Designing a minibinder against a bacterial universal stress protein

The target is a universal stress protein from bacteria. Its binding site is a largely nonpolar strand near the end of the chain, together with the neighbouring helices and loops.

Target sequence: MVGRPTPGRCSGVFDRILLAVDGSEHSHRAVAATAELAATGKTEVLVLHLQELGVAGRAGPIPLEERSEAADLVNTVADELRSAGVTVHGAAHAVLTRDVAPEIISSAKDFDAGLIVMGTRGMSDFAALLIGSVAHKVIHHAHCPVLVTR

Starting binder, 65 residues: QPYENAKYILAAPEATPEIIEKFFEIMKVLAKMEGIDVGDDDEEIKEKFPFFPIDGHFYPFINPQ

Computed backbone of the complex, before any changes:
């Protein structure tokens, strides 16, 4: 043990929440849940959007969305949480598809998040529930609890 | 497939008393958002959501089917 824990000074359930968003409909539920969870006390939220890089032949990896769209998404979500009284930081990072889950996990650890909130992609035609490969990896490798919304 | 219709899936790497307490608090907030009356009593919440396995398993919130 590297030292005494600081006495709990937060009145809420969690001190820090990482919220991973992608702008889809199921991300809206993740945002709403985060706002309600953060309203229970002095919660700090990191809004994270990971732009997936595609492959464009000789050009190498390129974003699957424009940089302005990524920044607008993060700013819109952060502003929404701020108007609810939440202390919020926003970040957008470009990553390869295979690095999405590792980056969520490492960002949560660096932020010392006590909860990760994320959406999952919609259901396929063949299943009532798909957690998605990203959410599945995050659940099994995160250092903290994970709330996945649909 | 008990989580097949769940709107929320809550999971943890371990089931410490601290994490279990956080799960109850999260469940109260989510129930309120969905208009589900679970009262203020943790035992009442536990009765309504019998999928609270200890030990870091998935904890489906809405649909115990």
């Amino acid at each position: 043990m590297v030292g005494r824990p600081t006495p709990g000074r937060c009145s809420g359930v969690f001190d820090r929440i990482l919220l991973a968003v992608d702008g889809s409909e199921h991300s809206h539920r993740a945002v709403a849940a985060t706002a309600e969870l953060a309203a229970t006390g002095k919660t700090e939220v990191l809004v994270l959007h990971l732009q997936e890089l595609g492959v464009a032949g000789r050009a190498g990896p390129i974003p699957l969305e424009e940089r302005s769209e990524a920044a607008d998404l993060v700013n819109t979500v952060a502003d929404e949480l701020r108007s609810a009284g939440v202390t919020v930081h926003g970040a957008a990072h470009a990553v390869l598809t295979r690095d999405v889950a590792p980056e969520i996990i490492s960002s949560a650890k660096d932020f010392d998040a006590g909860l990760i909130v994320m959406g999952t992609r919609g259901m396929s035609d063949f299943a009532a529930l798909l957690i998605g490969s990203v959410a599945h990896k995050v659940i099994h490798h995160a250092h903290c609890p994970v709330l996945v919304t649909r | 497939q008990p989580y097949e219709n769940a709107k929320y899936i809550l999971a943890a790497p371990e089931a410490t008393p601290e994490i279990i307490e956080k799960f109850f608090e999260i469940m109260k907030v989510l129930a309120k958002m969905e208009g589900i009356d679970v009262g203020d009593d943790d035992e009442e919440i536990k009765e309504k959501f019998p999928f609270f396995p200890i030990d870091g398993h998935f904890y489906p919130f809405i649909n115990p089917q």

Nothing here has been tested in a laboratory: all structures and effects on binding are a model's predictions.

At the start, the binder's first strand and the loop before it form backbone hydrogen bonds with target V146, V148 and R150. Its first helix rests on target residues including F14, L37 and P145, and binder E34 forms a salt bridge with target R29. Each mutant is made from, and compared with, the parent, meaning the best binder so far.

1. What does A15P/F24L do? Result: Predicted affinity stays about the same. Neither loop position 15 nor helix position 24 of the binder touches the target consistently, before or after, which may explain the indifference.

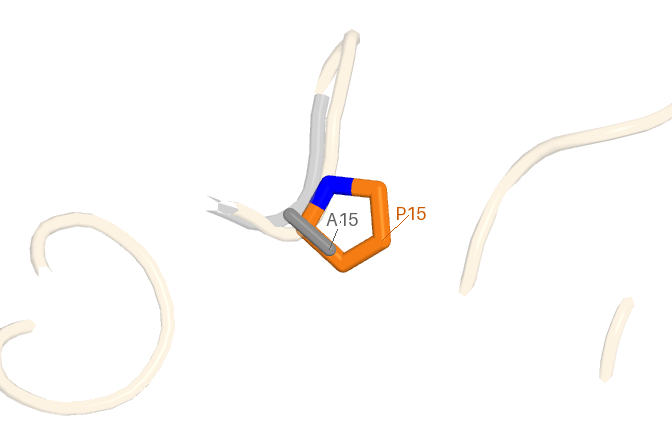
A15P, with no target residue near enough to draw; close-ups show the old side chain in gray, the new in orange and target residues in blue. These views use one predicted model apiece and draw its polar contacts as dashes; the text follows the consensus of the predictions, so the two can differ.

2. How does I9Y/K22F fare? Result: It scores level with the parent. Binder Y9 keeps the contact with target I131 and adds a hydrogen bond to R150. Binder F22 covers target V13, F14, L115 and P145, where lysine meets only F14. The extra contacts bring no evident gain.

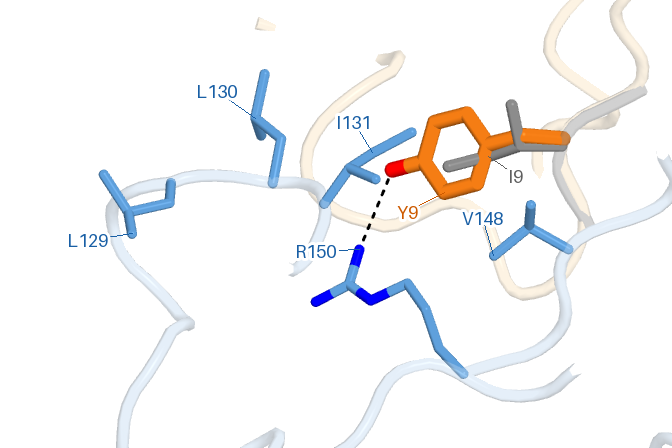
I9Y beside target I131, V148 and R150.

3. What follows from E4K/K22Q? Result: Predicted affinity hardly moves. Binder position 4 loses its backbone hydrogen bond to target R150, and position 22 shifts from target F14 to V13. Binder E25 picks up F14, possibly compensating.

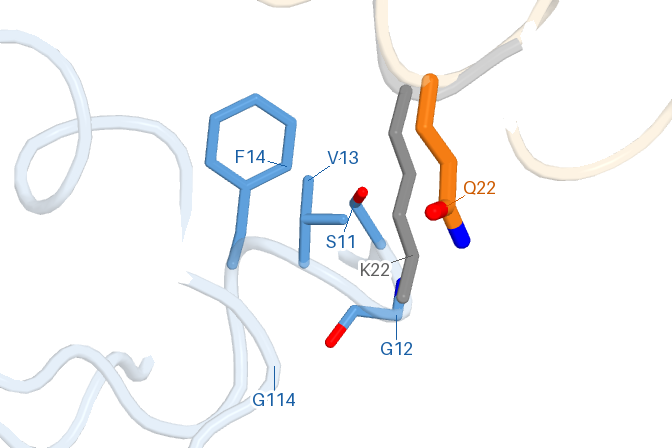
K22Q near target V13 and F14.

4. Does E4F/I9V make a difference? Result: The mutant is expected to bind about as well as the parent. Binder F4 only grazes target L130 and R150. The shorter V9 gives up target I131 but keeps its backbone bond to V148, as suits a residue that favors strands.

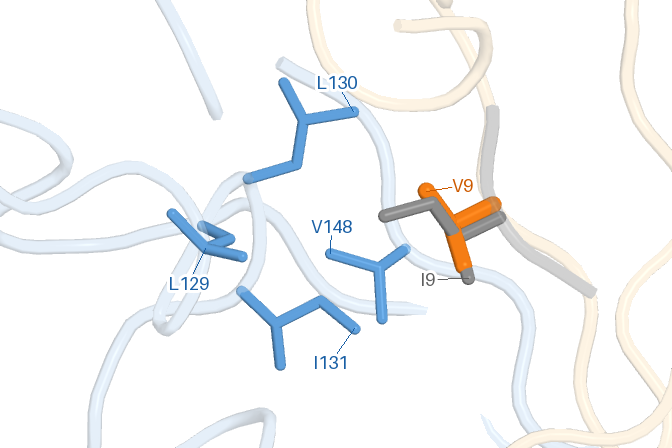
I9V with target I131 and V148.

5. What about A12I/E25N? Result: It scores much like the parent. Binder position 12 still lies against target P145, and position 25 against target V13. Neither contact seems sensitive to the added bulk or lost charge.

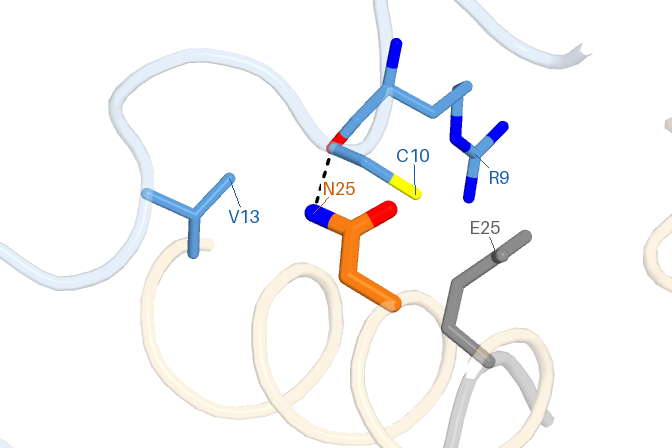
E25N near target R9, C10 and V13.

6. How does E4Y/I26V compare? Result: There is little change in predicted affinity. Binder Y4 keeps the backbone bond to target R150 and reaches L130, while the smaller V26 holds target F14 and L37 but loses L115. The effects may be small, or may cancel.

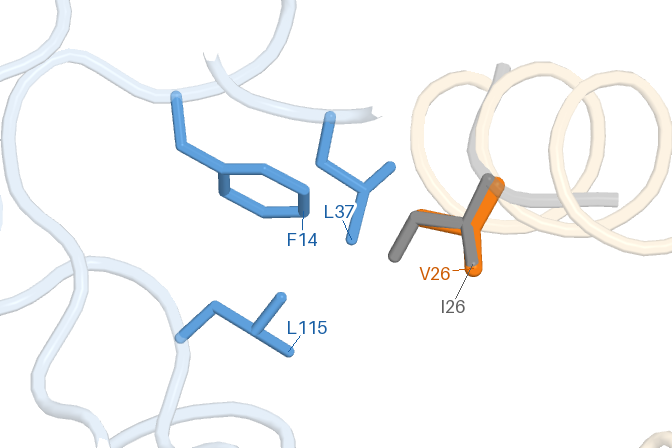
I26V facing target F14, L37 and L115.

7. What happens with E4P/F58L? Result: Predicted affinity holds steady. Even proline at binder position 4 can keep the bond to target R150, which uses the backbone. Binder position 58, in the third strand, has no lasting target contact in either form.

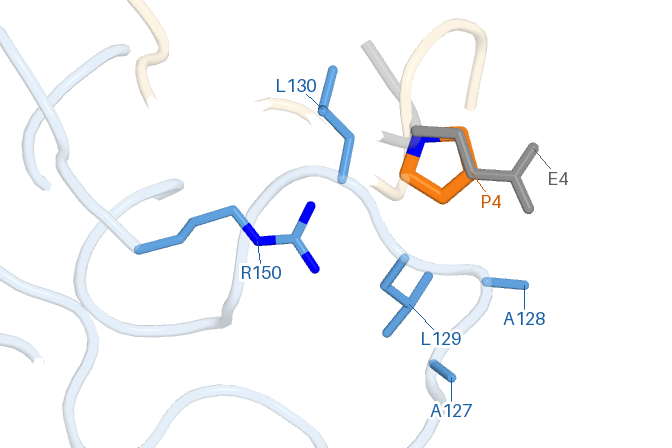
E4P near target L130 and R150.

8. Where does Y8I/L10F land? Result: It scores below the parent. In the binder's first strand, Y8 lies across target R29, L147 and T149, whereas isoleucine merely brushes L147 and V148. Binder F10 keeps target L147 and adds P145, which binder F23 loses. Removing the broad tyrosine ring is a plausible cause, though F10 may contribute.

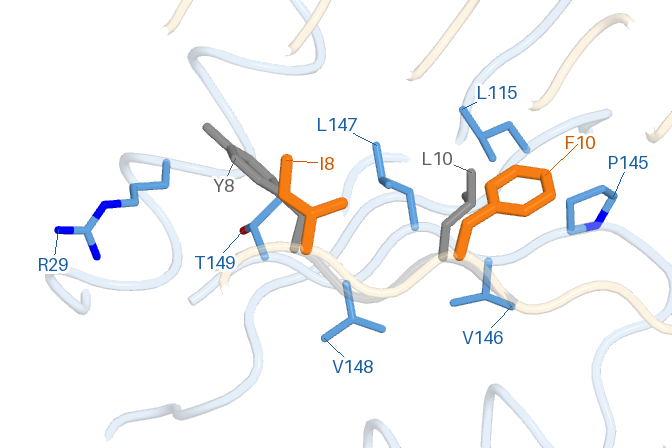
Y8I/L10F with target R29, P145, L147 and T149.

9. What does E4P/I9Y give? Result: Predicted affinity is essentially unchanged, and the starting design remains the parent. Binder P4 loses the bond to target R150 this time, and Y9 moves from target I131 to A128. Position 9 pairs with the backbone of target V148 whether it is isoleucine, valine or tyrosine, which may explain its tolerance.

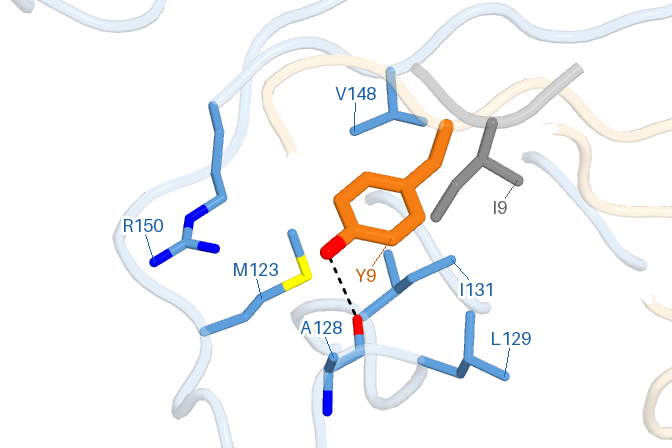
I9Y among target A128, I131 and V148.

10. How does K48Y/P53Y fare? Result: Predicted affinity rises, and this mutant becomes the parent. In the binder's second strand, P53 has no stable target contact, but tyrosine settles against target I131, H136 and I139 and hydrogen-bonds to H136. Binder V29, L30 and F58 also gain target T40, A33 and I131, respectively. An aromatic ring covering two isoleucines is the likeliest explanation, since binder position 48 stays off the interface, but the changes are not tested separately.

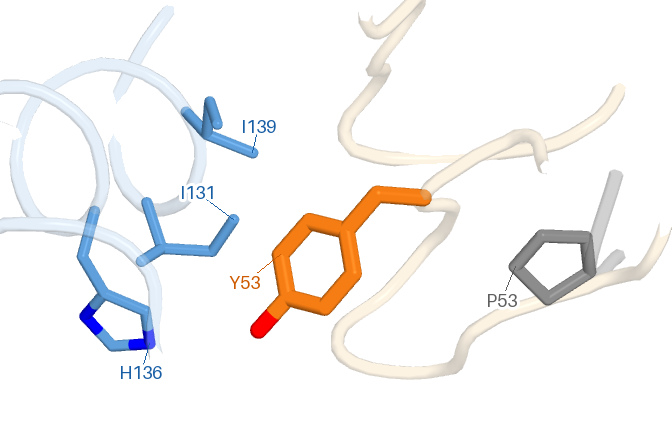
P53Y with target I131, H136 and I139, the old binder laid onto the new pose.

11. What is the effect of Y3S/Y8I? Result: The mutant is expected to be a far weaker binder. Binder loop position 3 loses a backbone bond to target R150, and I8 retains target L147 without R29 or T149. Both mutants carrying Y8I lose ground, which points to the tyrosine, although each has a second change.

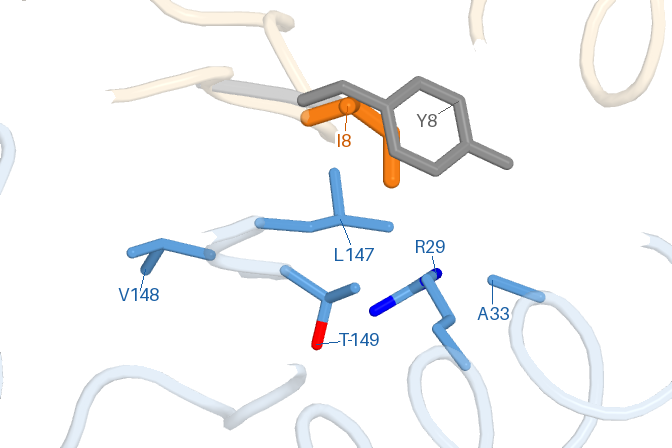
Y8I beside target R29, L147 and T149.

12. What comes of E4D/L30F? Result: Predicted affinity falls. Binder D4 keeps the backbone bond to target R150. In the first helix, F30 adds target E36 and L37 to A33 and L147, but binder M33 loses target A32 and A33, and the salt bridge from binder E34 to target R29 breaks. The larger ring probably displaces its neighbours.

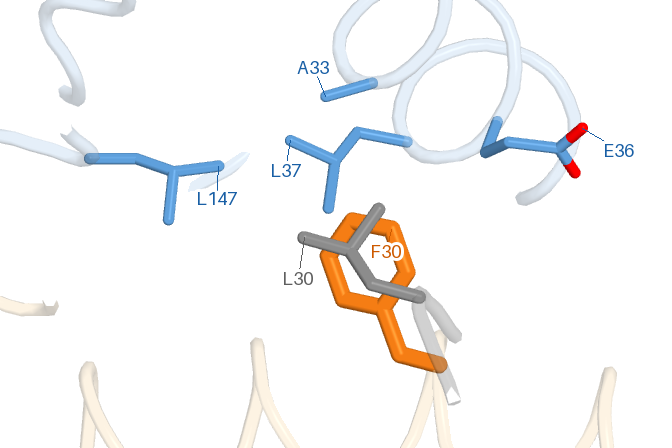
L30F against target A33, E36, L37 and L147.

13. How does E21K/E44K compare? Result: It scores above the parent and replaces it, carrying K48Y/P53Y along. Neither of these binder helix positions makes a steady target contact, before or after. Elsewhere, binder I9 gains target M123, while hydrogen bonds from binder Y3 to target R150 and from binder Y53 to target H136 disappear. The contacts do not explain the gain; the more positive overall charge might play a part.

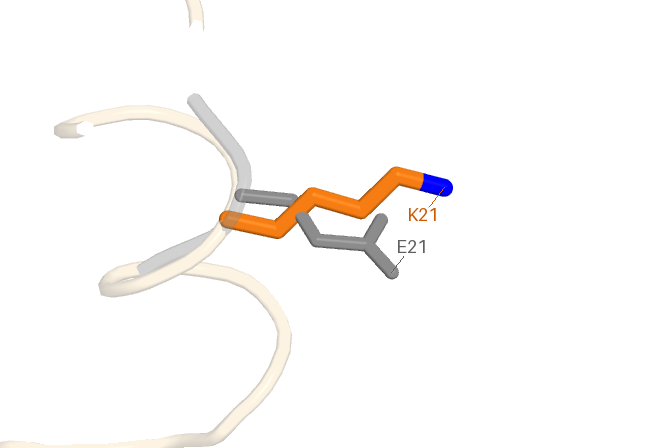
E21K, with no target residue close enough to draw.

14. What does F23L/V29F do? Result: A weaker binder is expected. Binder L23 still meets target P145, while F29 keeps target E36 and L37 but loses T40. Binder K7 and I9 also slip off target R29 and M123, respectively. Compact valine may fit the target helix better, though the lost ring at binder position 23 could matter too.

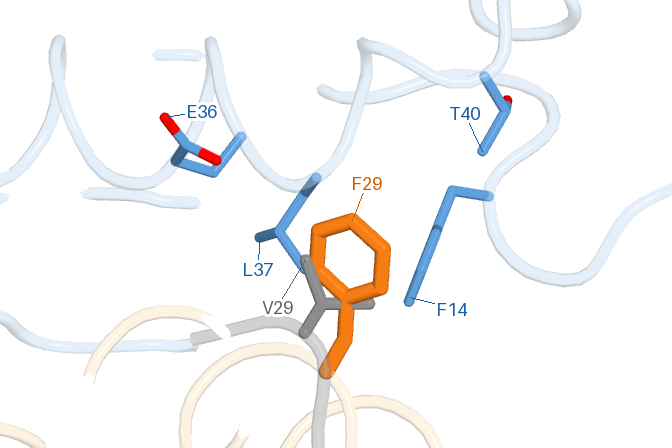
V29F near target E36, L37 and T40.

15. What about N5Q/F58L? Result: The mutant scores below the parent. Binder position 5 loses a glancing contact with target R150. In this parent, binder F58 rests on target F126, and leucine loses that aromatic pairing. This may be why F58L is tolerated in mutant 7, where it has no contact to lose, but N5Q cannot be ruled out.

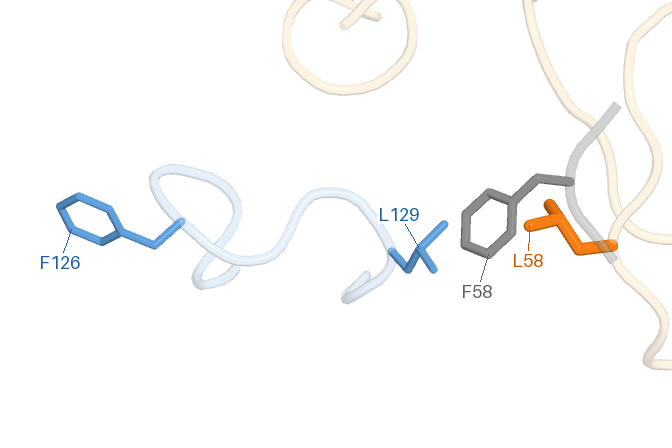
F58L with target F126 and L129.

16. What happens with K7D/I54Y? Result: Predicted affinity drops. Binder K7 sits near the like charges of target R29 and R150, and aspartate instead forms a salt bridge with R29. However, binder E34 loses its own bridge to that arginine, and binder Y53 leaves target I139. Binder Y54 finds no steady partner. These losses seem to outweigh the new bridge and added contacts with target E36 and H140, and either change could be responsible.

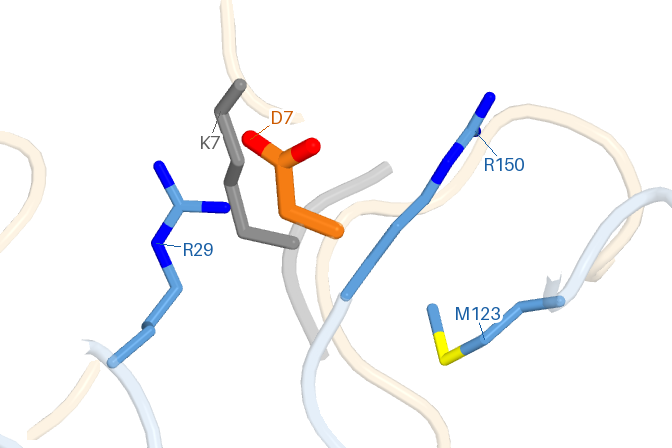
K7D near target R29, M123 and R150.

17. Where does P2V/E34Q land? Result: It scores far below the parent. Binder position 2 gives up only a faint contact with target S124. Neutral Q34 cannot form the salt bridge with target R29 and loses steady contact altogether, while binder M33 leaves target A33. The missing charge pair is the likelier cause, though it is not isolated.

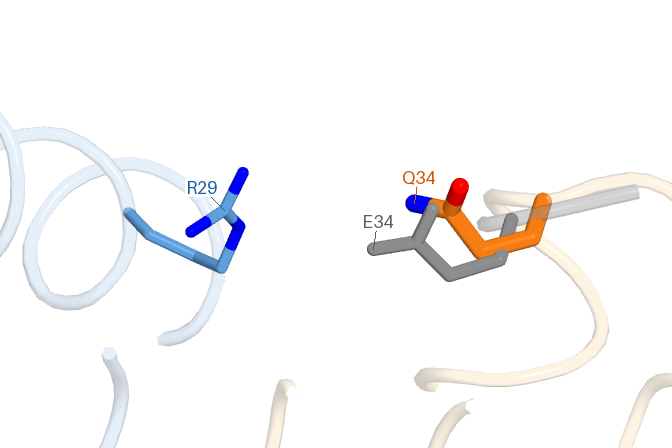
E34Q with target R29.

The best design overall is mutant 13, which carries E21K/E44K/K48Y/P53Y. It is expected to be a far stronger binder than the start, and its interface is predicted with confidence.

Final sequence: QPYENAKYILAAPEATPEIIKKFFEIMKVLAKMEGIDVGDDDEKIKEYFPFFYIDGHFYPFINPQ

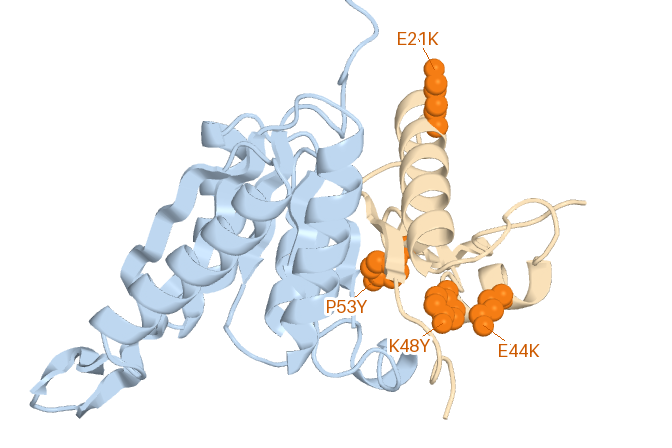
The final complex, with the target in pale blue, the binder in pale orange and side chains that differ from the start as orange spheres.

What does this target want from a binder? The predictions favor backbone pairing of binder residues 7, 9 and 11 with target R150, V148 and V146, plus a broad ring at binder Y8 spanning target R29, L147 and T149. Along the binder's first helix, they favor nonpolar I19, F23, I26, V29, L30 and M33, followed by acidic E34 facing target R29. They also favor aromatic side chains on the binder's other strands: Y53 against target I131 and I139, and F51 and F58 against target F126. Lysines at binder positions 21 and 44 are favored as a pair, for unclear reasons, while positions 4, 9 and 22 accept varied side chains.

Judging from paired changes, the predictions argue against shrinking binder Y8 or an engaged F58, putting bulky rings at positions 29 or 30, and neutralizing E34 or disturbing its salt bridge.